# Side-chain swaps in a nanobody against a fungal APSES-type domain

The target was a fungal HTH APSES-type domain-containing protein.

Target sequence: MASGLLQESATAGPRFRPYASPNHHVTKSRYITSNDSRGYIPVYEYPLNGQWIMMDADDGYILWTGIWKALGNSKADIVKMIESQPDLASVIRRVRGGYLKIQGTWMPYEVALRLSRRVAWPIRHELIPLFG

Starting nanobody, numbered sequentially along the chain: QVQLVESGGGLVQAGGSLRLSCAASGRLTSNTVLAWFRQAPGKEREFVAAVFWDGSAGYADSVKGRFTISRDNAKNTVFLQMNSLKPEDTAVYYCAAFVRRVSGGTIKIDIYWGQGTQVTVSS

This is the structural model for those sequences.
Amino acid sequence: MASGLLQESATAGPRFRPYASPNHHVTKSRYITSNDSRGYIPVYEYPLNGQWIMMDADDGYILWTGIWKALGNSKADIVKMIESQPDLASVIRRVRGGYLKIQGTWMPYEVALRLSRRVAWPIRHELIPLFG
Amino acid sequence: QVQLVESGGGLVQAGGSLRLSCAASGRLTSNTVLAWFRQAPGKEREFVAAVFWDGSAGYADSVKGRFTISRDNAKNTVFLQMNSLKPEDTAVYYCAAFVRRVSGGTIKIDIYWGQGTQVTVSS
């Protein structure tokens, strides 16, 4: 009894899971990369408009580059967005190595949700697996 | 293919109103989201408003409460009612259609743009 909390201190359930969507089949995958201390990035992923939409299965970071490009935008615009918002720069992750599909700017779940509400309205139904 | 033609732009004094129209030709279906974007001189094109087939709509924060988007599905037309206009609203306004389709088991989105209509708001 006394050590029960210590024995279960690392409950392994993911805190971030995709919502069901009739339009998208979400696959769980992992991608080896030296750009992450785990040695890999575990993701929930699905294709959209020639891009990969990805959410880190452990901490919910979202590949913003995928959403942004699925809207028909360029990668260069993300640099400008970050430069104009200092709060954003302190929380993003840049992945520059490993599989090309995981490379780009990753943002916390709540940040990506807020940005999507402002700029991804035309495709909001296609983002249901991330945000419901 | 979808072709889009905007109209209704012009010169208006601050505080005034304009109504933009966009006529779509081609096949529109329930898979089509209609939207307005704008581009001011020296700036990137930015989202203004979008409306789904069922009439549900979303707006950029800068225009909420002043602009209203609507669509007439029978006439293949989308409208943007712009009230309480400000000099900052000066831009070329573009109509856009986001057409969802399934291809190879995945979702593709074809994006069509009109040529734009100039809106100029004088102070």

All structures and effects described here came from computation, and none was measured in an experiment.

## A50F and F52Q

With A50F and F52Q in CDR2, the binder was expected to bind far less tightly. Its Ala50 had only grazed the target's Pro122, while Phe52 had rested against Trp121, Arg124 and His125. The variant had no reliable pose. Crowding at position 50 or loss of the ring at 52 could have been responsible.

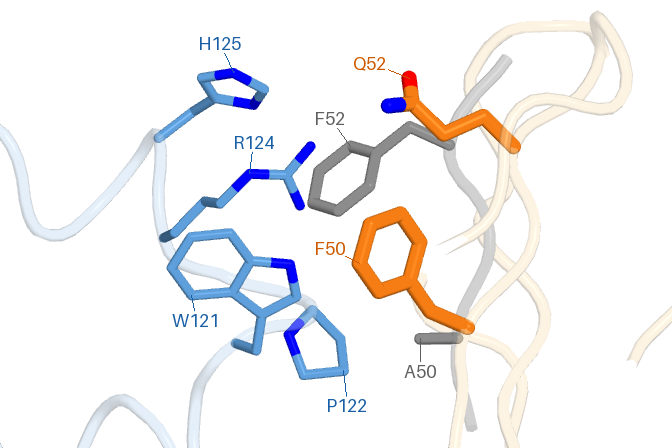
A50F and F52Q near the target's Trp121, Pro122, Arg124 and His125, with old side chains gray, new ones orange and target residues blue. Each close-up shows one of several predicted models, with close polar atoms joined by dashes; only those that persist from model to model count as bonds in the text.

## F52Q and I111L

With F52Q and I111L, the starting binder looked likely to bind much less avidly. Its Ile111, in CDR3, had lain against the target's helical Leu71, but the variant could not be placed with confidence. Having appeared in both setbacks, the polar glutamine was the likelier culprit, though it was never tested alone.

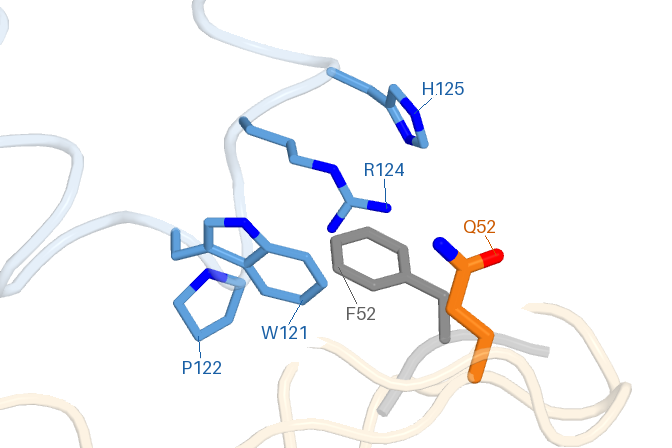
F52Q beside the target's Trp121, Pro122, Arg124 and His125.

## I107L and I109P

Per the calculations, I107L and I109P in CDR3 appeared to compromise binding. Both isoleucines had hydrogen-bonded through their backbones to the target's Asn49, with Ile107 also touching His24 and Leu48, and Ile109 touching Ile123. The variant bound in a different pose, with Leu107 pairing with the backbone of Asp36 and Ser37, and Pro109 against Ser34, Ser37 and Gly39. Proline lacks a backbone NH and restricts the chain, which may have undone the original pairing.

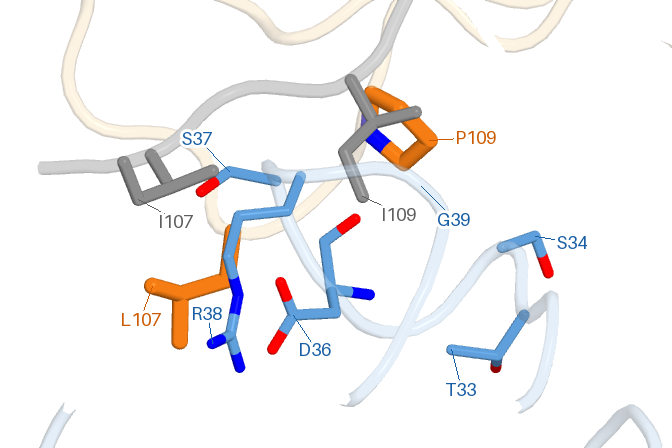
I107L and I109P near the target's Ser34, Asp36, Ser37 and Gly39, with the old binder laid onto the new pose.

## A57T and F98Y

The predicted interaction between the target and the A57T/F98Y variant benefited greatly. In CDR2, Ala57 had brushed the target's Trp121, and Thr57 made no lasting contact. In CDR3, Tyr98 sat against Pro122 and Ile123 just as phenylalanine had.

Elsewhere, the binder's Phe52 reached Pro122, Trp53 reached His125, and Ile107 moved from His24 to Asn23. Arg100 lost a hydrogen bond to Asn23, and Thr106 left Pro47. The contacts did not clearly explain so large a gain or assign it to either swap. This became the working design.

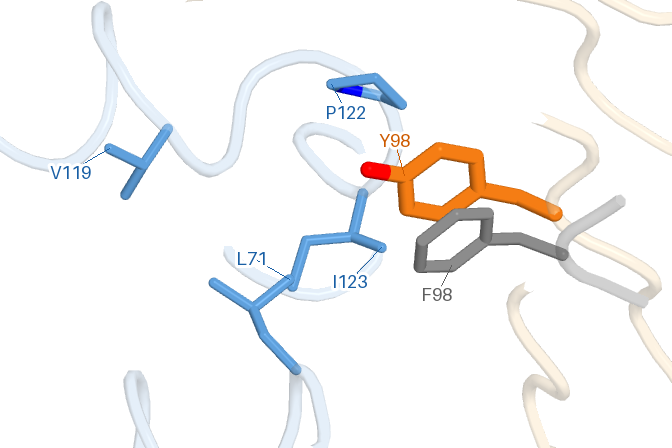
F98Y beside the target's Leu71, Val119, Pro122 and Ile123.

## I107K and I109Y

With I107K and I109Y present, the binder's modelled hold loosened sharply. Ile107 had touched the target's Asn23, while Ile109 had bonded through its backbone to Asn49 and leaned on Ile123 and Glu126. No dependable pose emerged. A charged lysine or a bulky tyrosine may have fitted poorly where compact aliphatic groups had been.

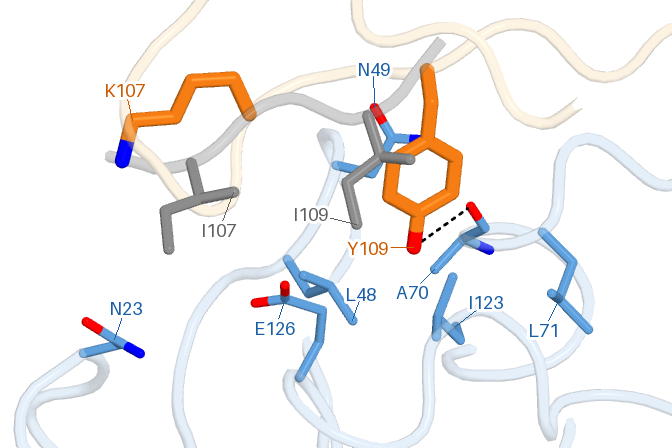
I107K and I109Y near the target's Asn23, Asn49, Ile123 and Glu126.

## I109L and I111S

With I109L and I111S, the binder was expected to bind more tightly. Leu109 gave up the backbone bond to the target's Asn49 but nestled against Leu48 and Asn49 as well as Ile123 and Glu126. Ser111 traded isoleucine's contact with Leu71 for backbone and side-chain hydrogen bonds to Asn49. The swaps plausibly complemented each other, one extending the packing and the other taking over the polar bonding.

The pose shifted, bringing framework Glu44 and Arg45 to the target's Asp77. Phe47 replaced Phe37 against Val119 and lost its backbone bond to Arg118. This became the working design, in which Tyr98 also hydrogen-bonded to the backbone of Leu71.

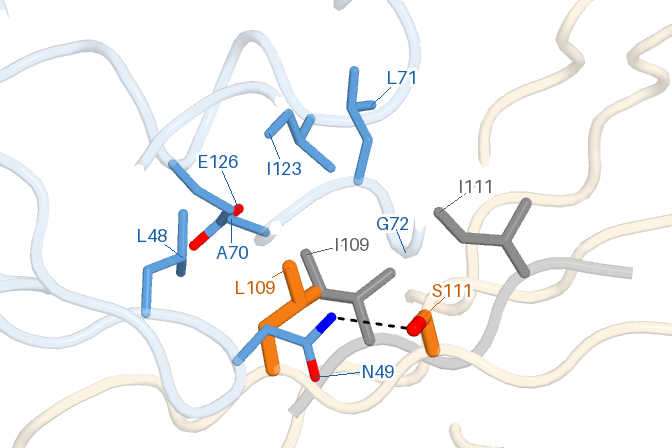
I109L and I111S among the target's Leu48, Asn49, Leu71, Ile123 and Glu126.

## Y98W and I107E

With Y98W and I107E, the binder seemed likely to bind far less avidly. Tyr98 had fitted among the target's Leu71, Pro122 and Ile123, and Ile107 had paired its backbone with that of Asn23. The variant's placement was uncertain. Tryptophan may have been too large for the tyrosine's site, or glutamate may have been costly to shield from water.

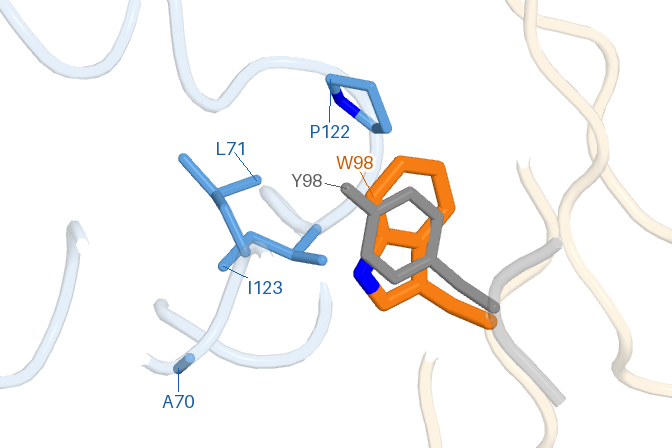
Y98W beside the target's Ala70, Leu71, Pro122 and Ile123.

## W53S and L109I

In the models, W53S and L109I appeared to compromise binding severely. CDR2's Trp53 had covered the target's His125, which the small serine did not steadily reach. Ile109 regained the backbone bond to Asn49 and kept Ile123 and Glu126, but no longer pressed against Leu48 or Asn49.

The framework slid from Asp77 back to Arg118, where the binder's Glu46 formed a salt bridge. That bridge apparently did not make up for the lost contacts.

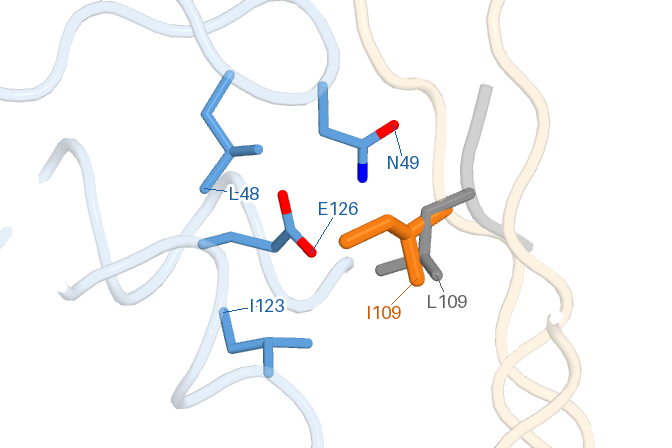
L109I near the target's Leu48, Asn49, Ile123 and Glu126, with the old binder laid onto the new pose.

## Y98I and T106Y

The computed interaction between the target and the Y98I/T106Y variant suffered badly. Ile98 still touched the target's Pro122 and Ile123 but lost both the packing and the hydrogen bond at Leu71, as might be expected of a shorter side chain with no hydroxyl. In CDR3, Thr106 had lain against Asn23 and His24, whereas Tyr106 met Pro47. The pose shifted and the framework again left Asp77.

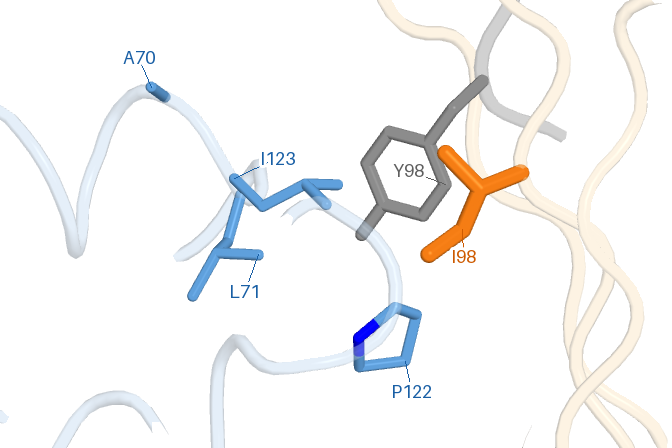
Y98I beside the target's Ala70, Leu71, Pro122 and Ile123.

## F52Y and L109I

Once F52Y and L109I were present, the predicted hold loosened considerably. Tyr52 kept phenylalanine's contacts with the target's Pro122, Arg124 and His125, but exchanged packing on Trp121 for a hydrogen bond to its backbone. Ile109 touched Leu48 and Glu126 and lost Asn49 and Ile123.

The binder also lost backbone bonds from Arg45 to Asp77 and from Ser111 to Asn49. An extra hydroxyl was thus no guarantee of improvement, although the isoleucine could have caused the decline.

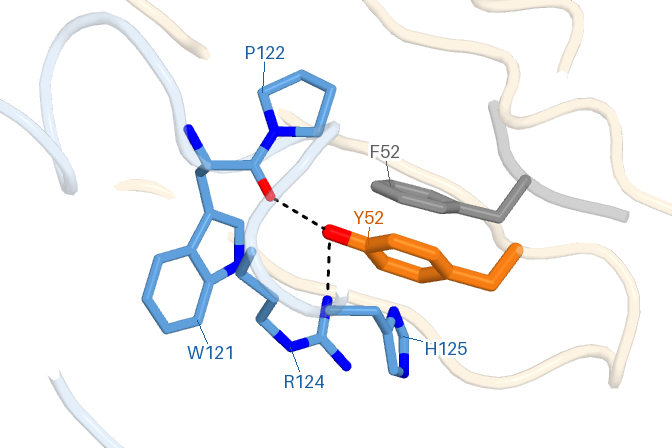
F52Y beside the target's Trp121, Pro122, Arg124 and His125.

## R100N and D110Q

With R100N and D110Q in CDR3, the binder was expected to bind much less tightly. Arg100 had formed a salt bridge with the target's helical Glu126, while Asp110 had only skimmed Asn49. No trustworthy pose was found. Asparagine has neither arginine's reach nor its charge, so loss of the bridge seemed the more probable cause.

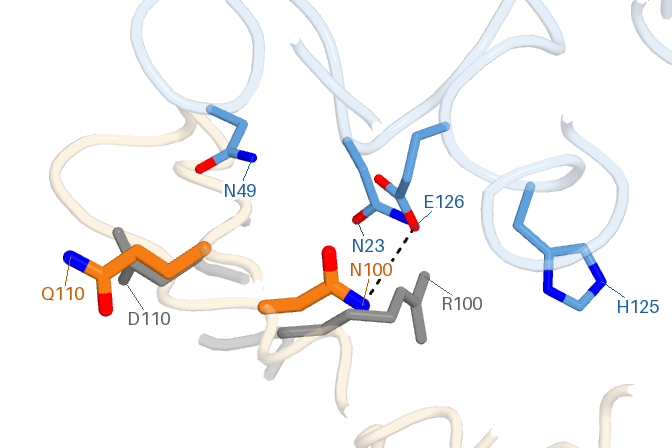
R100N and D110Q near the target's Asn23, Asn49, His125 and Glu126.

## F52I and L109V

With F52I and L109V, the binder looked set to bind far less avidly. Ile52 retained only the target's Trp121, giving up Pro122, Arg124 and His125. Val109 kept Leu48 and Glu126 but lost Asn49 and Ile123. The binder's Ala50 gained contact with Trp121, while Thr106 left Asn23 and His24. Both replacements were hydrophobic, suggesting that size and shape mattered as well.

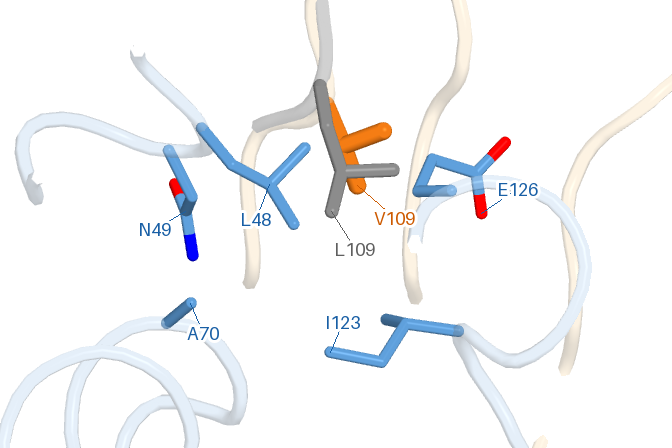
L109V among the target's Leu48, Asn49, Ile123 and Glu126.

## Y98M and S111A

By the calculations, Y98M and S111A appeared to weaken binding greatly. Together they removed the hydroxyls that had bonded to the target's Leu71 backbone and Asn49, and the complex had no well-defined pose. Flexible methionine may also have been a poor substitute for a rigid ring against Pro122 and Ile123.

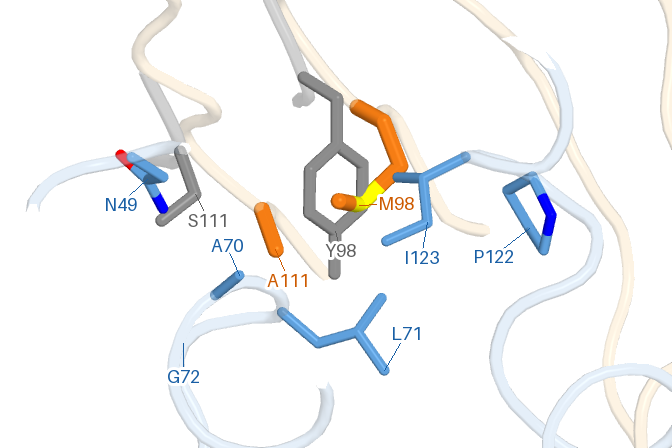
Y98M and S111A near the target's Asn49, Leu71, Pro122 and Ile123.

## Y98K and R100L

The modelled interaction between the target and the Y98K/R100L variant suffered heavily, and no convincing pose was obtained. Lysine put a charge where tyrosine had met the target's nonpolar Leu71, Pro122 and Ile123. Leucine removed the charge that had paired with Glu126. Either mismatch could have been enough.

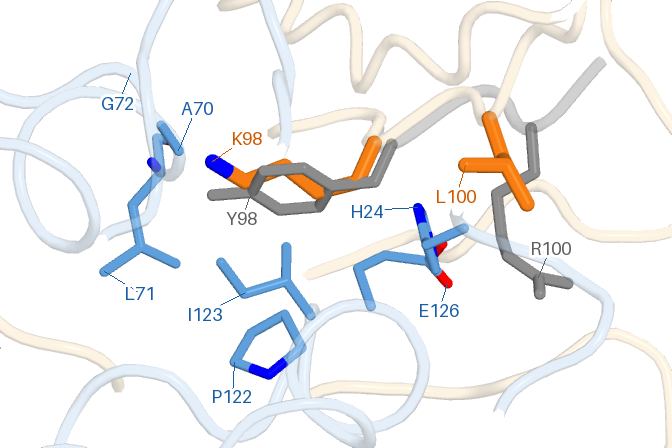
Y98K and R100L near the target's Leu71, Pro122, Ile123 and Glu126, with the variant laid onto the earlier design's pose.

## F52V and Y98I

With F52V and Y98I in place, the binder's predicted hold slackened markedly. Val52 made no consistent contact where phenylalanine had spanned the target's Trp121, Pro122, Arg124 and His125. Ile98 again kept Pro122 and Ile123 but lost Leu71. The pose shifted, and the framework exchanged Asp77 for Arg118. Neither branched side chain seemed able to cover the surface that the rings had.

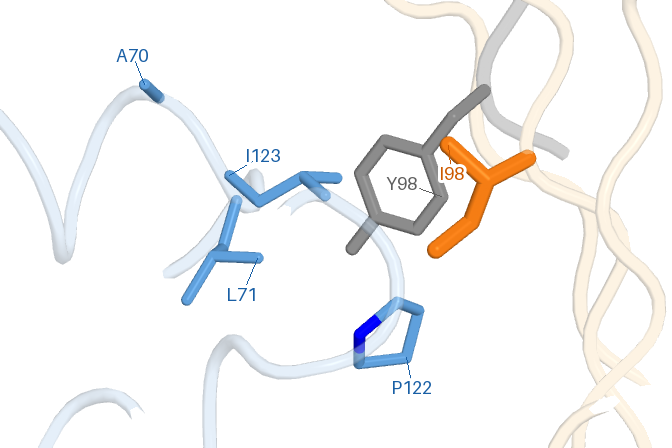
Y98I near the target's Ala70, Leu71, Pro122 and Ile123.

## What the target wanted

The best design carried A57T, F98Y, I109L and I111S. It was predicted to bind far better than the starting nanobody, with a confidently modelled interface.

Final sequence: QVQLVESGGGLVQAGGSLRLSCAASGRLTSNTVLAWFRQAPGKEREFVAAVFWDGSTGYADSVKGRFTISRDNAKNTVFLQMNSLKPEDTAVYYCAAYVRRVSGGTIKLDSYWGQGTQVTVSS

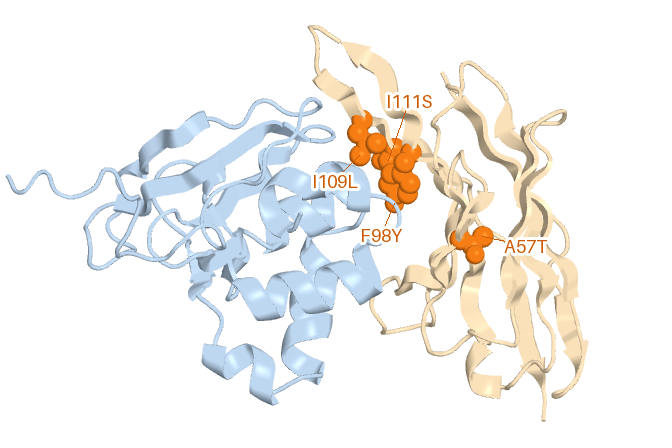
The whole final complex, with the target pale blue, the binder pale orange and the side chains that differ from the start as orange spheres.

The predictions favored a nonpolar, largely aromatic surface around the target's Trp121–Ile123 loop. The binder's Val33, Ala35, Phe37, Phe47, Ala50, Phe52 and Tyr98 all gathered on Pro122. Position 52 did best with phenylalanine, supported by Trp53 against His125. Position 98 did best with tyrosine, whose ring packed while its hydroxyl reached the Leu71 backbone.

Around that core, the models favored leucine at 109 between the target's Leu48 and Ile123, a small hydrogen-bonding serine at 111 facing Asn49, and a long, positive arginine at 100 facing Glu126. Thr106 and Ile107 lay along the Asn23 loop, and framework Glu44 and Arg45 met Asp77. Thr57 had no evident role at the interface.

Since every swap came paired with another, the preferences at single positions remained inferences. The predictions argued against replacing Phe52, Trp53, Tyr98 or Arg100, and against charge at 107. At 109, they disfavored proline, tyrosine and a move from leucine to isoleucine or valine.